The starting design is an antibody Fv set against a phage gp6-like head-tail connector protein. It sits across a helical surface and a neighboring loop, with the heavy chain (HC) making most of the contacts and the light chain (LC) adding salt bridges. All structures here are computed, as is every judgment of whether a mutation strengthens, weakens or preserves binding; nothing is measured.

Target sequence: MLINIELIKQHCRIDHDSEDELLKQYESAAKKYIERQLDRNLYSDNVPEDDSKGLIAEPDIKQAMLMTIAHWYEHRESVVVGSITSTEIEEGVWRLIQPYRIMGV

Starting design: VH: QITLKESGPTLVKPTQTLTLTCTFSGFSLTTVFIGVSWIRQPPGKALEWLALIDWRDKKYNNPSLKSRLTVTKDTSKNQVVLTMTNMDPVDTATYYCARIDSVDYDYYWGQGTLVTVSS VL: DIQMTQSPSSLSTSVGDRVTITCRASQGIRILLAWYQQKPGKAPKLLIYEATALQSGVASRFSGSGSGTDFTFTISSLQPEDVATYFCQQDSGNTLTFGQGTKLEIK

Modelled complex:
Amino acid sequence: MLINIELIKQHCRIDHDSEDELLKQYESAAKKYIERQLDRNLYSDNVPEDDSKGLIAEPDIKQAMLMTIAHWYEHRESVVVGSITSTEIEEGVWRLIQPYRIMGV
Amino acid sequence: QITLKESGPTLVKPTQTLTLTCTFSGFSLTTVFIGVSWIRQPPGKALEWLALIDWRDKKYNNPSLKSRLTVTKDTSKNQVVLTMTNMDPVDTATYYCARIDSVDYDYYWGQGTLVTVSS
Amino acid sequence: DIQMTQSPSSLSTSVGDRVTITCRASQGIRILLAWYQQKPGKAPKLLIYEATALQSGVASRFSGSGSGTDFTFTISSLQPEDVATYFCQQDSGNTLTFGQGTKLEIK
Repeated sequence: MLINIELIKQHCRIDHDSEDELLKQYESAAKKYIERQLDRNLYSDNVPEDDSKGLIAEPDIKQAMLMTIAHWYEHRESVVVGSITSTEIEEGVWRLIQPYRIMGV
Repeated sequence: QITLKESGPTLVKPTQTLTLTCTFSGFSLTTVFIGVSWIRQPPGKALEWLALIDWRDKKYNNPSLKSRLTVTKDTSKNQVVLTMTNMDPVDTATYYCARIDSVDYDYYWGQGTLVTVSS
Repeated sequence: DIQMTQSPSSLSTSVGDRVTITCRASQGIRILLAWYQQKPGKAPKLLIYEATALQSGVASRFSGSGSGTDFTFTISSLQPEDVATYFCQQDSGNTLTFGQGTKLEIK
């Protein structure tokens, strides 16, 4: 995991452990979502030598992940498979991750 | 490797109920944002979406066919089942199941099964 | 209920030509539009999702554009292996709808 589950619970205002497996799945999905937008894999500590586009998840990438997780958690009853990318948080997430895109080539 | 396969009868008489099974491997319907959809295609015609069941066990049916369709899942067997009542010759089509992942957009389709509705 | 109107219904053109196919939605669907390729006897293959995004492993000659109600699919330089039926699909809301398809042939 790129984000400590206790930080996810703090961000989502969750005071119990009964949804920990769901939150781990949301974290994994948020990581993949941002990786897809950047076309770059995210790492916590070290970028593998064979991944020239790899990226260390800095605090603003982690904040973008937290915003995405919190949105999905609060709206989980209304999420529709196939249409998930139509969320309101896209603009805020984009502002945080846009500087990390590989541009101009 | 993700695979899906449709199975069931290939010939059905008018008014009978069709039951099709989608058996899949390489993924689970317990994973968030994953769904399995049923789609059909009459010979030489456009694709028509039938139903979707997702990881929450939430079900969506094509409104024009809603009263005829039932979709269920058995996550322990990696299966999704479509039931369609009161079959008619216009329902003759190739029936597909497909995995939908809303995060990765990795859509995988089964090979399809032709179902003929004839007296 | 969202209807997709696709045009043209068929198209015959030469290898190397630019191909353009359009879809119009009966109401706004933002960017929730996909393009598929289907060859005879085969399951559909996803080419483009979210109106413009190229699916992994799909050739760069394929592209999509548009938002809202009007969408365009383009093959920049037609290749012989591109002979197929192409169709759009929307997945806005709780339903999915497909265009009626465009049969592409080489003359």

Numbering runs sequentially along each chain, and residues without an HC or LC label belong to the target. On the helices, HC V32 rests against Q25 and Y26, and HC V103 against A29, K32 and Y33. HC F33 reaches both helices and loop, where V81 lies among several HC side chains. LC R30 pairs with E90, and LC E50 with R36. Each variant is made from the running best and compared with it.

The first variant combines HC V32A and LC D91T. The valine touches Q25 and Y26 and hydrogen-bonds to Q25 through its backbone, while the aspartate grazes G82 and S83. This pair ranks lower than the start. No reliable pose emerges, so lost nonpolar contact from the smaller alanine is only a possible cause.

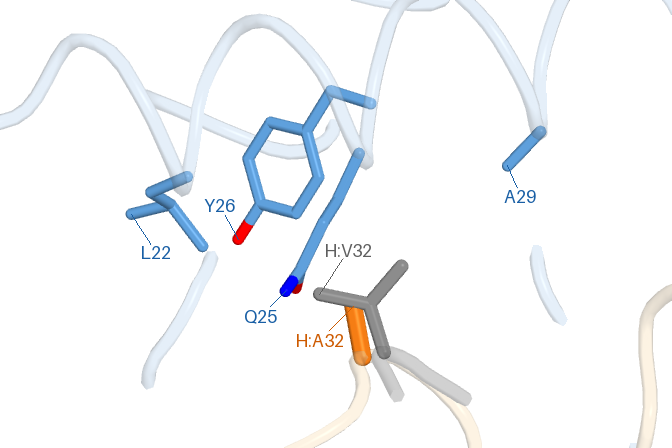
HC V32A near L22, Q25, Y26 and A29, with the old side chain gray, the new one orange and target residues blue. Only one of the repeated predictions is pictured each time, with dashes for its possible hydrogen bonds; some don't hold up in repeat predictions, and the text doesn't count them.

Next come HC R56Y, HC V103I and LC D91L. The arginine hydrogen-bonds to the backbone of R76 and V79, the valine lies on the helix around K32, and the aspartate skims the loop. The calculation favors this variant, which becomes the running best. Tyrosine lies against R76 and E77, isoleucine touches A29, K32 and now I84, and leucine stays lightly on G82 and S83. Added nonpolar surface plausibly suits this site, though no single mutation can take the credit.

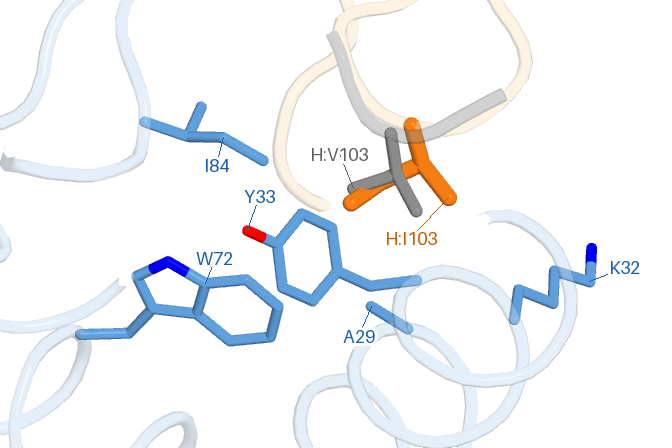
HC V103I among A29, K32, Y33, W72 and I84.

HC Y56T, HC I100P and HC Y105F alter the new tyrosine on R76 and E77, an isoleucine on V81 and a tyrosine on R36. The result ranks far lower and cannot be placed with confidence. Proline restricts the backbone and may distort CDR-H3, while threonine offers less surface than a ring.

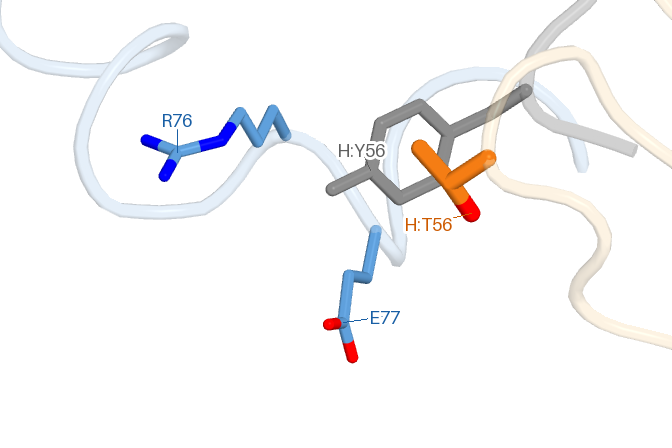
HC Y56T beside R76 and E77.

HC G35A adds a methyl group at the fringe of V81, and HC Y105Q replaces the ring lying on R36. Together they rank higher, and both are carried forward. Each new side chain only brushes its neighbor, but HC L52 gains contact with V81, and HC Y56 gives up E77 while hydrogen-bonding to Y26. The benefit may come from a small resettling of the interface.

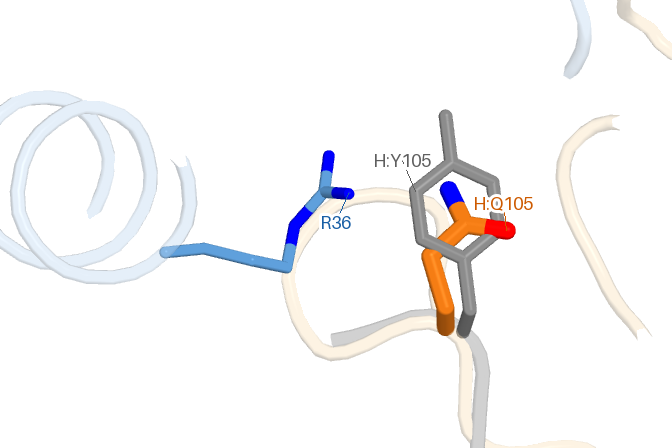
HC Y105Q beside R36.

Another variant brings together HC T31D, HC W55F and LC R30N. The threonine grazes Q25, the tryptophan covers V79 and V81, and the arginine pairs with E90. It is strongly disfavored, with no dependable pose. Shrinking the ring and removing the arginine's charge are both plausible costs.

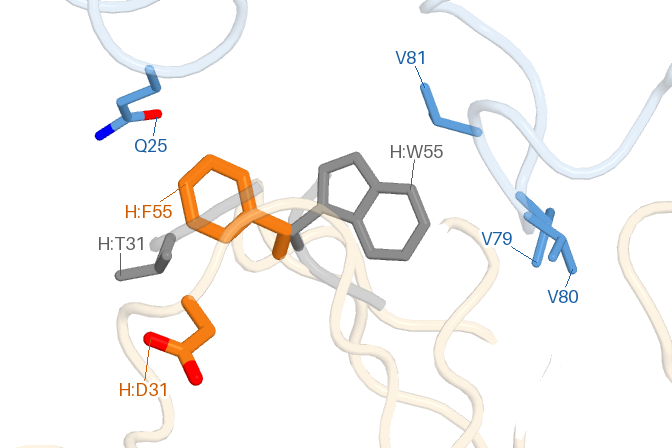
HC W55F and HC T31D with Q25, V79, V80 and V81.

HC V32G removes the side chain on Q25 and Y26, while LC R30T replaces the partner of E90. These rank far below the running best, and the complex is too uncertain to read. Glycine may loosen CDR-H1 as well as surrendering contact, and threonine cannot form a salt bridge.

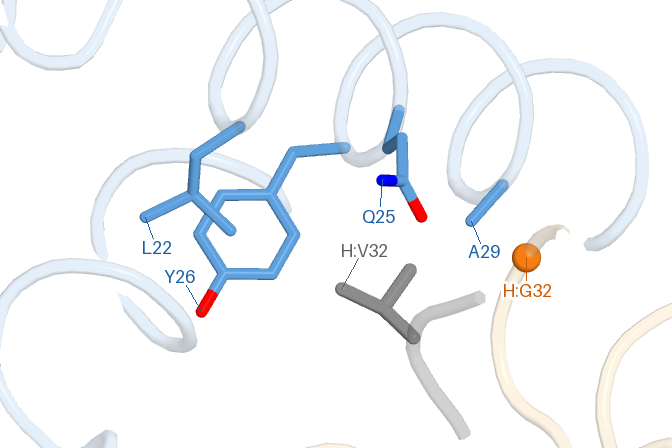
HC V32G, laid onto the earlier design's pose, near L22, Q25, Y26 and A29.

Consider HC W55Y with HC I103V. The tryptophan sits on V79 and V81; the isoleucine now touches A29, K32, W72 and I84, with a backbone hydrogen bond to R36. The calculation heavily disfavors the pair and gives no trustworthy pose. Both replacements are smaller, which could thin the packing on loop and helices at once.

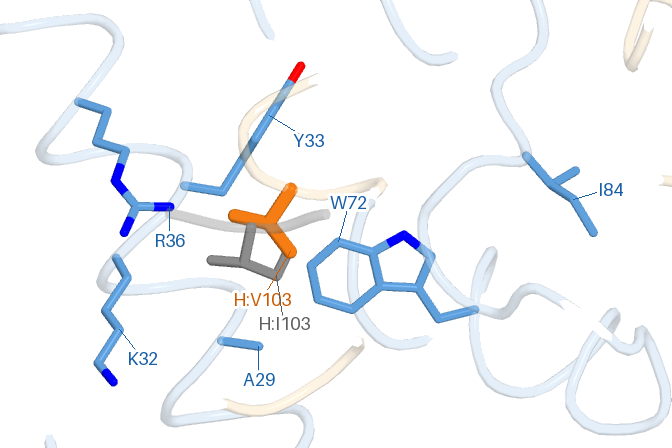
HC I103V among A29, K32, Y33, R36, W72 and I84.

HC S102G, HC D104L and LC L32N follow. The serine lightly touches V81 and I84, the aspartate forms a salt bridge with K32, and the leucine skims G82 and S83. This variant ranks higher and takes over as the running best. HC L104 lies against K32, which finds a new charged partner in HC D101, while the glycine and asparagine make only marginal contact. HC A35 also settles onto V81, and HC W55 onto V80. Lysine has a long hydrocarbon stem, so leucine may suit it when another residue satisfies the charge.

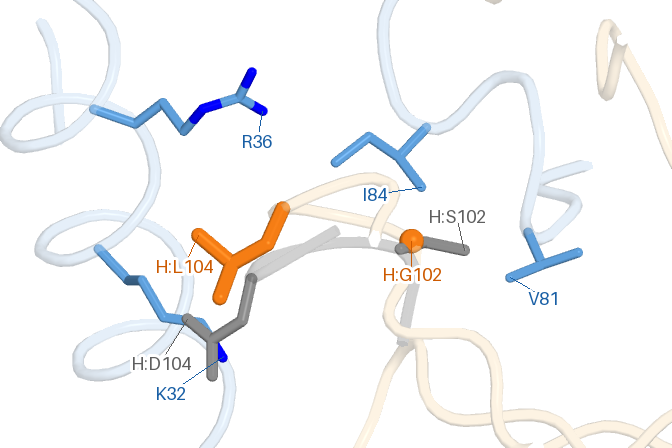
HC S102G and HC D104L with K32, R36, V81 and I84.

HC V36L changes a residue with no lasting target contact, and HC L52F changes one that touches V81. The ranking is essentially unchanged, so neither is kept. Phenylalanine meets V81 as leucine did, and HC L36 stays off the target, suggesting that the extra bulk adds little.

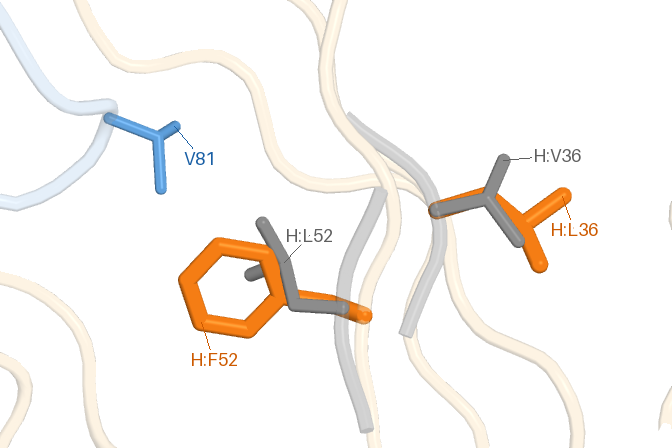
HC L52F and HC V36L with V81.

HC V32A now appears with HC Q105Y, trimming the valine on Q25 and Y26 and replacing a glutamine that grazes R36, V81 and G82. The variant falls far down the ranking. Alanine retains Q25 and the backbone hydrogen bond but loses Y26. Tyrosine lies on R36 again, yet HC L52 leaves V81 and HC W55 leaves V79 and V80. The regained contact apparently cannot offset these losses.

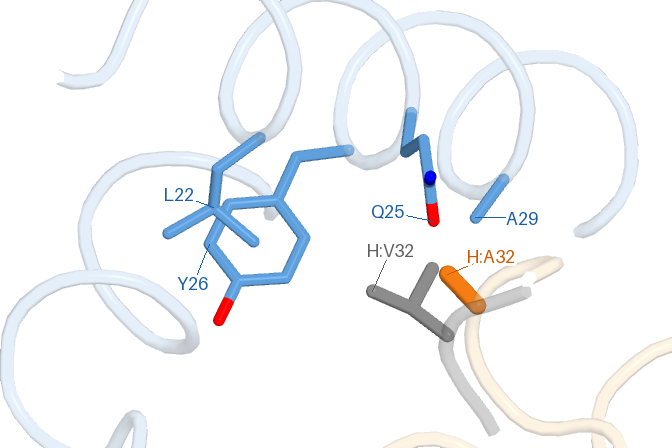
HC V32A near L22, Q25, Y26 and A29.

HC W55T and HC G102F replace the tryptophan spanning V79, V80 and V81 and the glycine at the edge of V81 and I84. This exchange is strongly disfavored. Phenylalanine reaches V80 and V81, but threonine makes no stable contact, HC A35 and HC L52 lose V81, and LC L91 loses G82. A ring supplied from CDR-H3 seems a poor substitute for the one in CDR-H2, and may displace its neighbors.

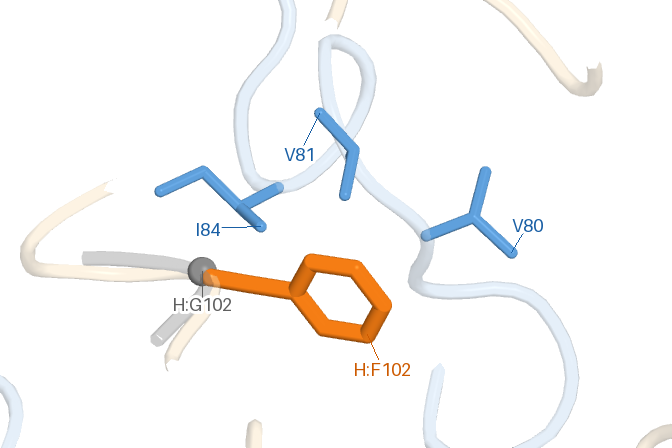
HC G102F with V80, V81 and I84.

HC L104K replaces the leucine on K32, and LC Y49D replaces a framework tyrosine that brushes R36. The pair ranks much lower. Aspartate does form a salt bridge with R36, but the new lysine only grazes that residue. Gone are the bridge from HC D101 to K32, the backbone bond from HC I103 to R36, and the contact of HC W55 with V80. A positive charge near K32 and R36 may be repelled.

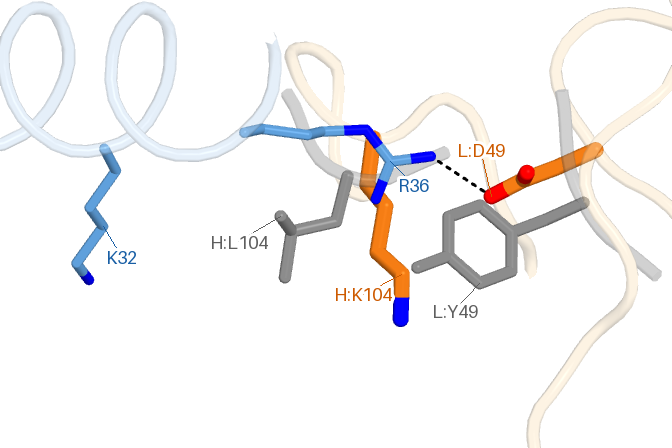
HC L104K and LC Y49D with K32 and R36.

The next variant carries HC W55L, HC Q105M and LC E50D. The tryptophan covers the loop's valines, the glutamine skims R36, V81 and G82, and the glutamate pairs with R36. The calculation disfavors it by a wide margin, leaving the pose unresolved. Leucine lacks the breadth of tryptophan and aspartate the reach of glutamate, and either could matter.

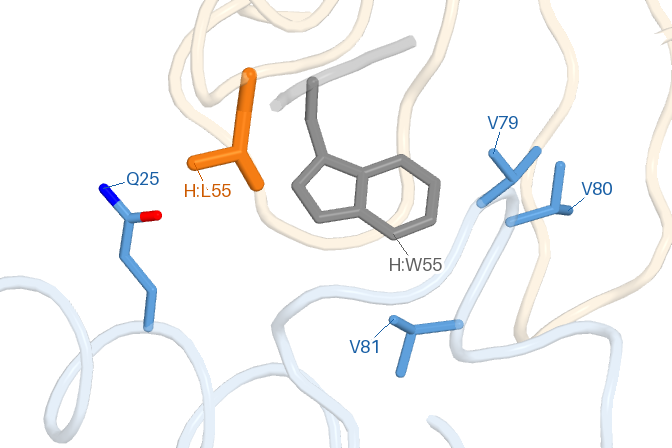
HC W55L with Q25, V79, V80 and V81.

HC V32I, HC W55L and HC Y60W change the valine on Q25 and Y26, the same tryptophan, and a tyrosine just touching V80. This set ranks far lower. Isoleucine keeps the valine's contacts and adds A29, but neither HC L55 nor HC W60 holds onto the target. HC A35 and LC L91 lose V81, and HC D101 loses K32. Removing HC W55 is a likely cause, although it is never changed alone.

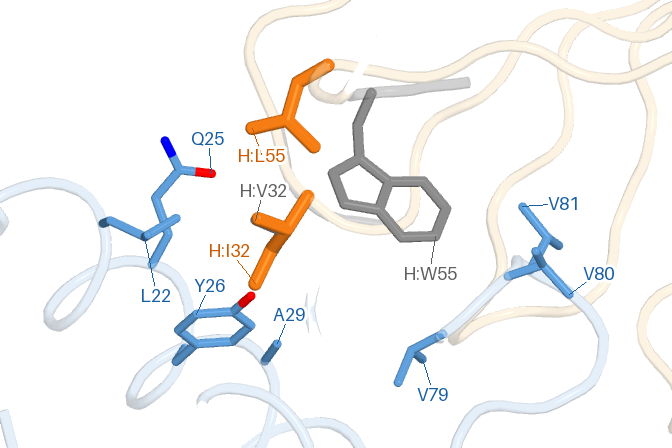
HC V32I and HC W55L with L22, Q25, Y26, A29 and V79 through V81.

Now take HC A35G, HC G102A and HC I103V. The alanine rests on V81, the glycine grazes V81 and I84, and the isoleucine spans A29, K32, Y33 and I84. The combination is disfavored. HC A102 gains V79 and V81, but HC G35 merely brushes V79 and HC V103 keeps only K32 and Y33. HC W55 also loses V80 and V81, and HC K58 its bond to E77. The redistributed bulk appears to fit the loop less well.

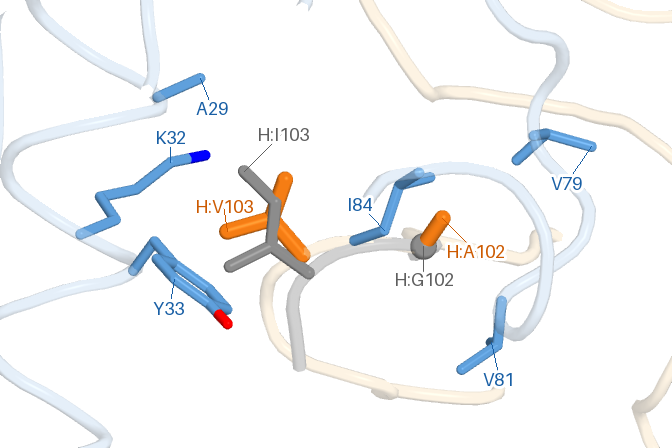
HC I103V and HC G102A with A29, K32, Y33, V79, V81 and I84.

HC V36L and HC D106N both change residues that lack steady contact with the target. The calculation favors the pair, making it the running best. Neither new residue engages the target, so contacts do not explain the gain. HC V36L was in a neutral variant earlier, which hints at a role for HC D106N without isolating it.

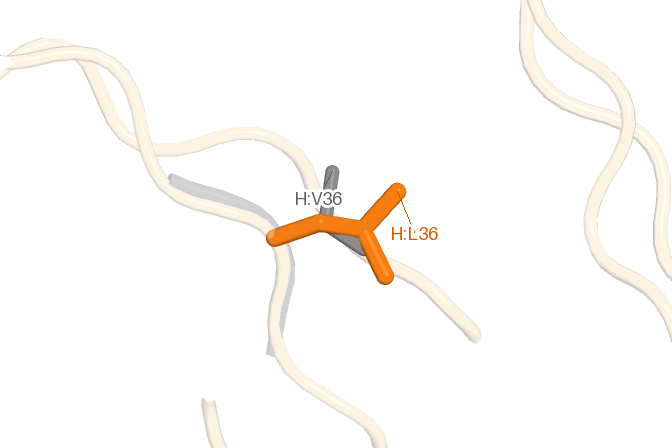
HC V36L, with no target residue close enough to draw.

In CDR-L3, LC L91N replaces a leucine on V81 and G82, and LC G93S replaces a glycine whose backbone hydrogen-bonds to that of G82. A much lower rank results. Asparagine keeps V81 and takes up a backbone bond to G82, while serine loses that bond and only grazes V81. HC W55 loses V80, and HC K58 its bond to E77. The target loop may sit better against a nonpolar side chain and a flexible glycine.

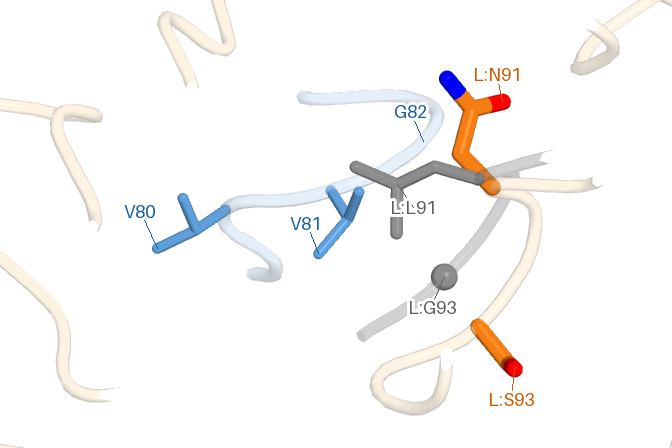
LC L91N and LC G93S with V80, V81 and G82.

HC V32L, HC Y56H and LC L91Q alter the valine on Q25 and Y26, the tyrosine on R76 and E77, and the leucine on V81 and G82. This variant ranks lower. HC L32 preserves the valine's contacts, but histidine keeps only R76 and glutamine only V81. HC T30 loses a backbone bond to Q25, and HC F33 leaves Y26. Several small losses probably add up.

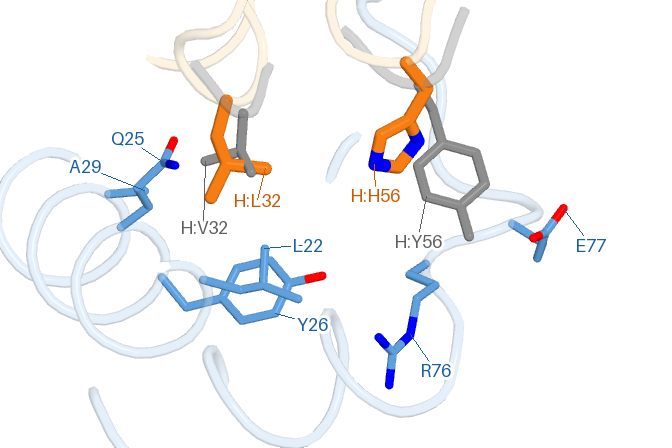
HC V32L and HC Y56H with L22, Q25, Y26, A29, R76 and E77.

The best design overall is the one completed by HC V36L and HC D106N. It also carries HC G35A, HC R56Y, HC S102G, HC V103I, HC D104L, HC Y105Q, LC L32N and LC D91L. It ranks far above the start, and its interface is predicted with confidence.

Final design: VH: QITLKESGPTLVKPTQTLTLTCTFSGFSLTTVFIALSWIRQPPGKALEWLALIDWYDKKYNNPSLKSRLTVTKDTSKNQVVLTMTNMDPVDTATYYCARIDGILQNYYWGQGTLVTVSS VL: DIQMTQSPSSLSTSVGDRVTITCRASQGIRINLAWYQQKPGKAPKLLIYEATALQSGVASRFSGSGSGTDFTFTISSLQPEDVATYFCQQLSGNTLTFGQGTKLEIK

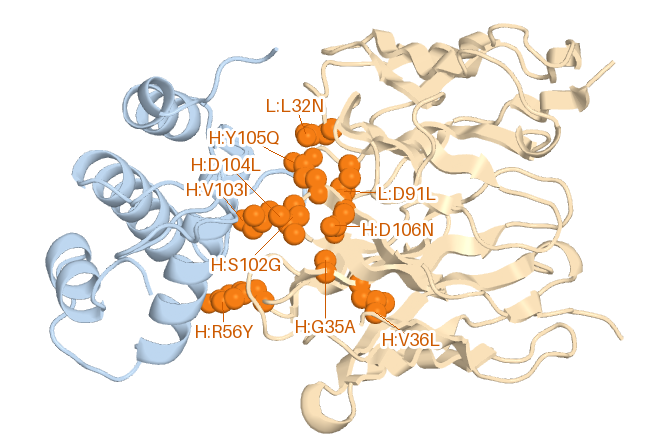
The final complex, with the target pale blue, the binder pale orange and side chains that differ from the start as orange spheres.

Against this target, the predictions favor a fitted nonpolar surface around V79, V80 and V81: a broad ring at HC W55, a small side chain at HC A35, and aliphatic ones at HC I100 and LC L91. Along the same loop, they favor aromatic HC Y56 on R76 and E77, with HC K58 and LC G93 hydrogen-bonding to the target backbone. On the helices, the preferred residues are branched HC V32 on Q25 and Y26, along with HC F33 and HC I103, which both reach from A29 to W72 and I84. Charge is matched by LC R30 at E90 and LC E50 at R36.

The predictions argue against shrinking HC V32, HC W55 or HC I103, putting polar residues at LC position 91, removing the charge of LC R30, or placing lysine beside K32. Because the mutations come in groups, each of these preferences is an inference. A new contact deserves to be weighed against the whole interface, since several variants gain one, lose others along the valine-rich loop, and rank lower.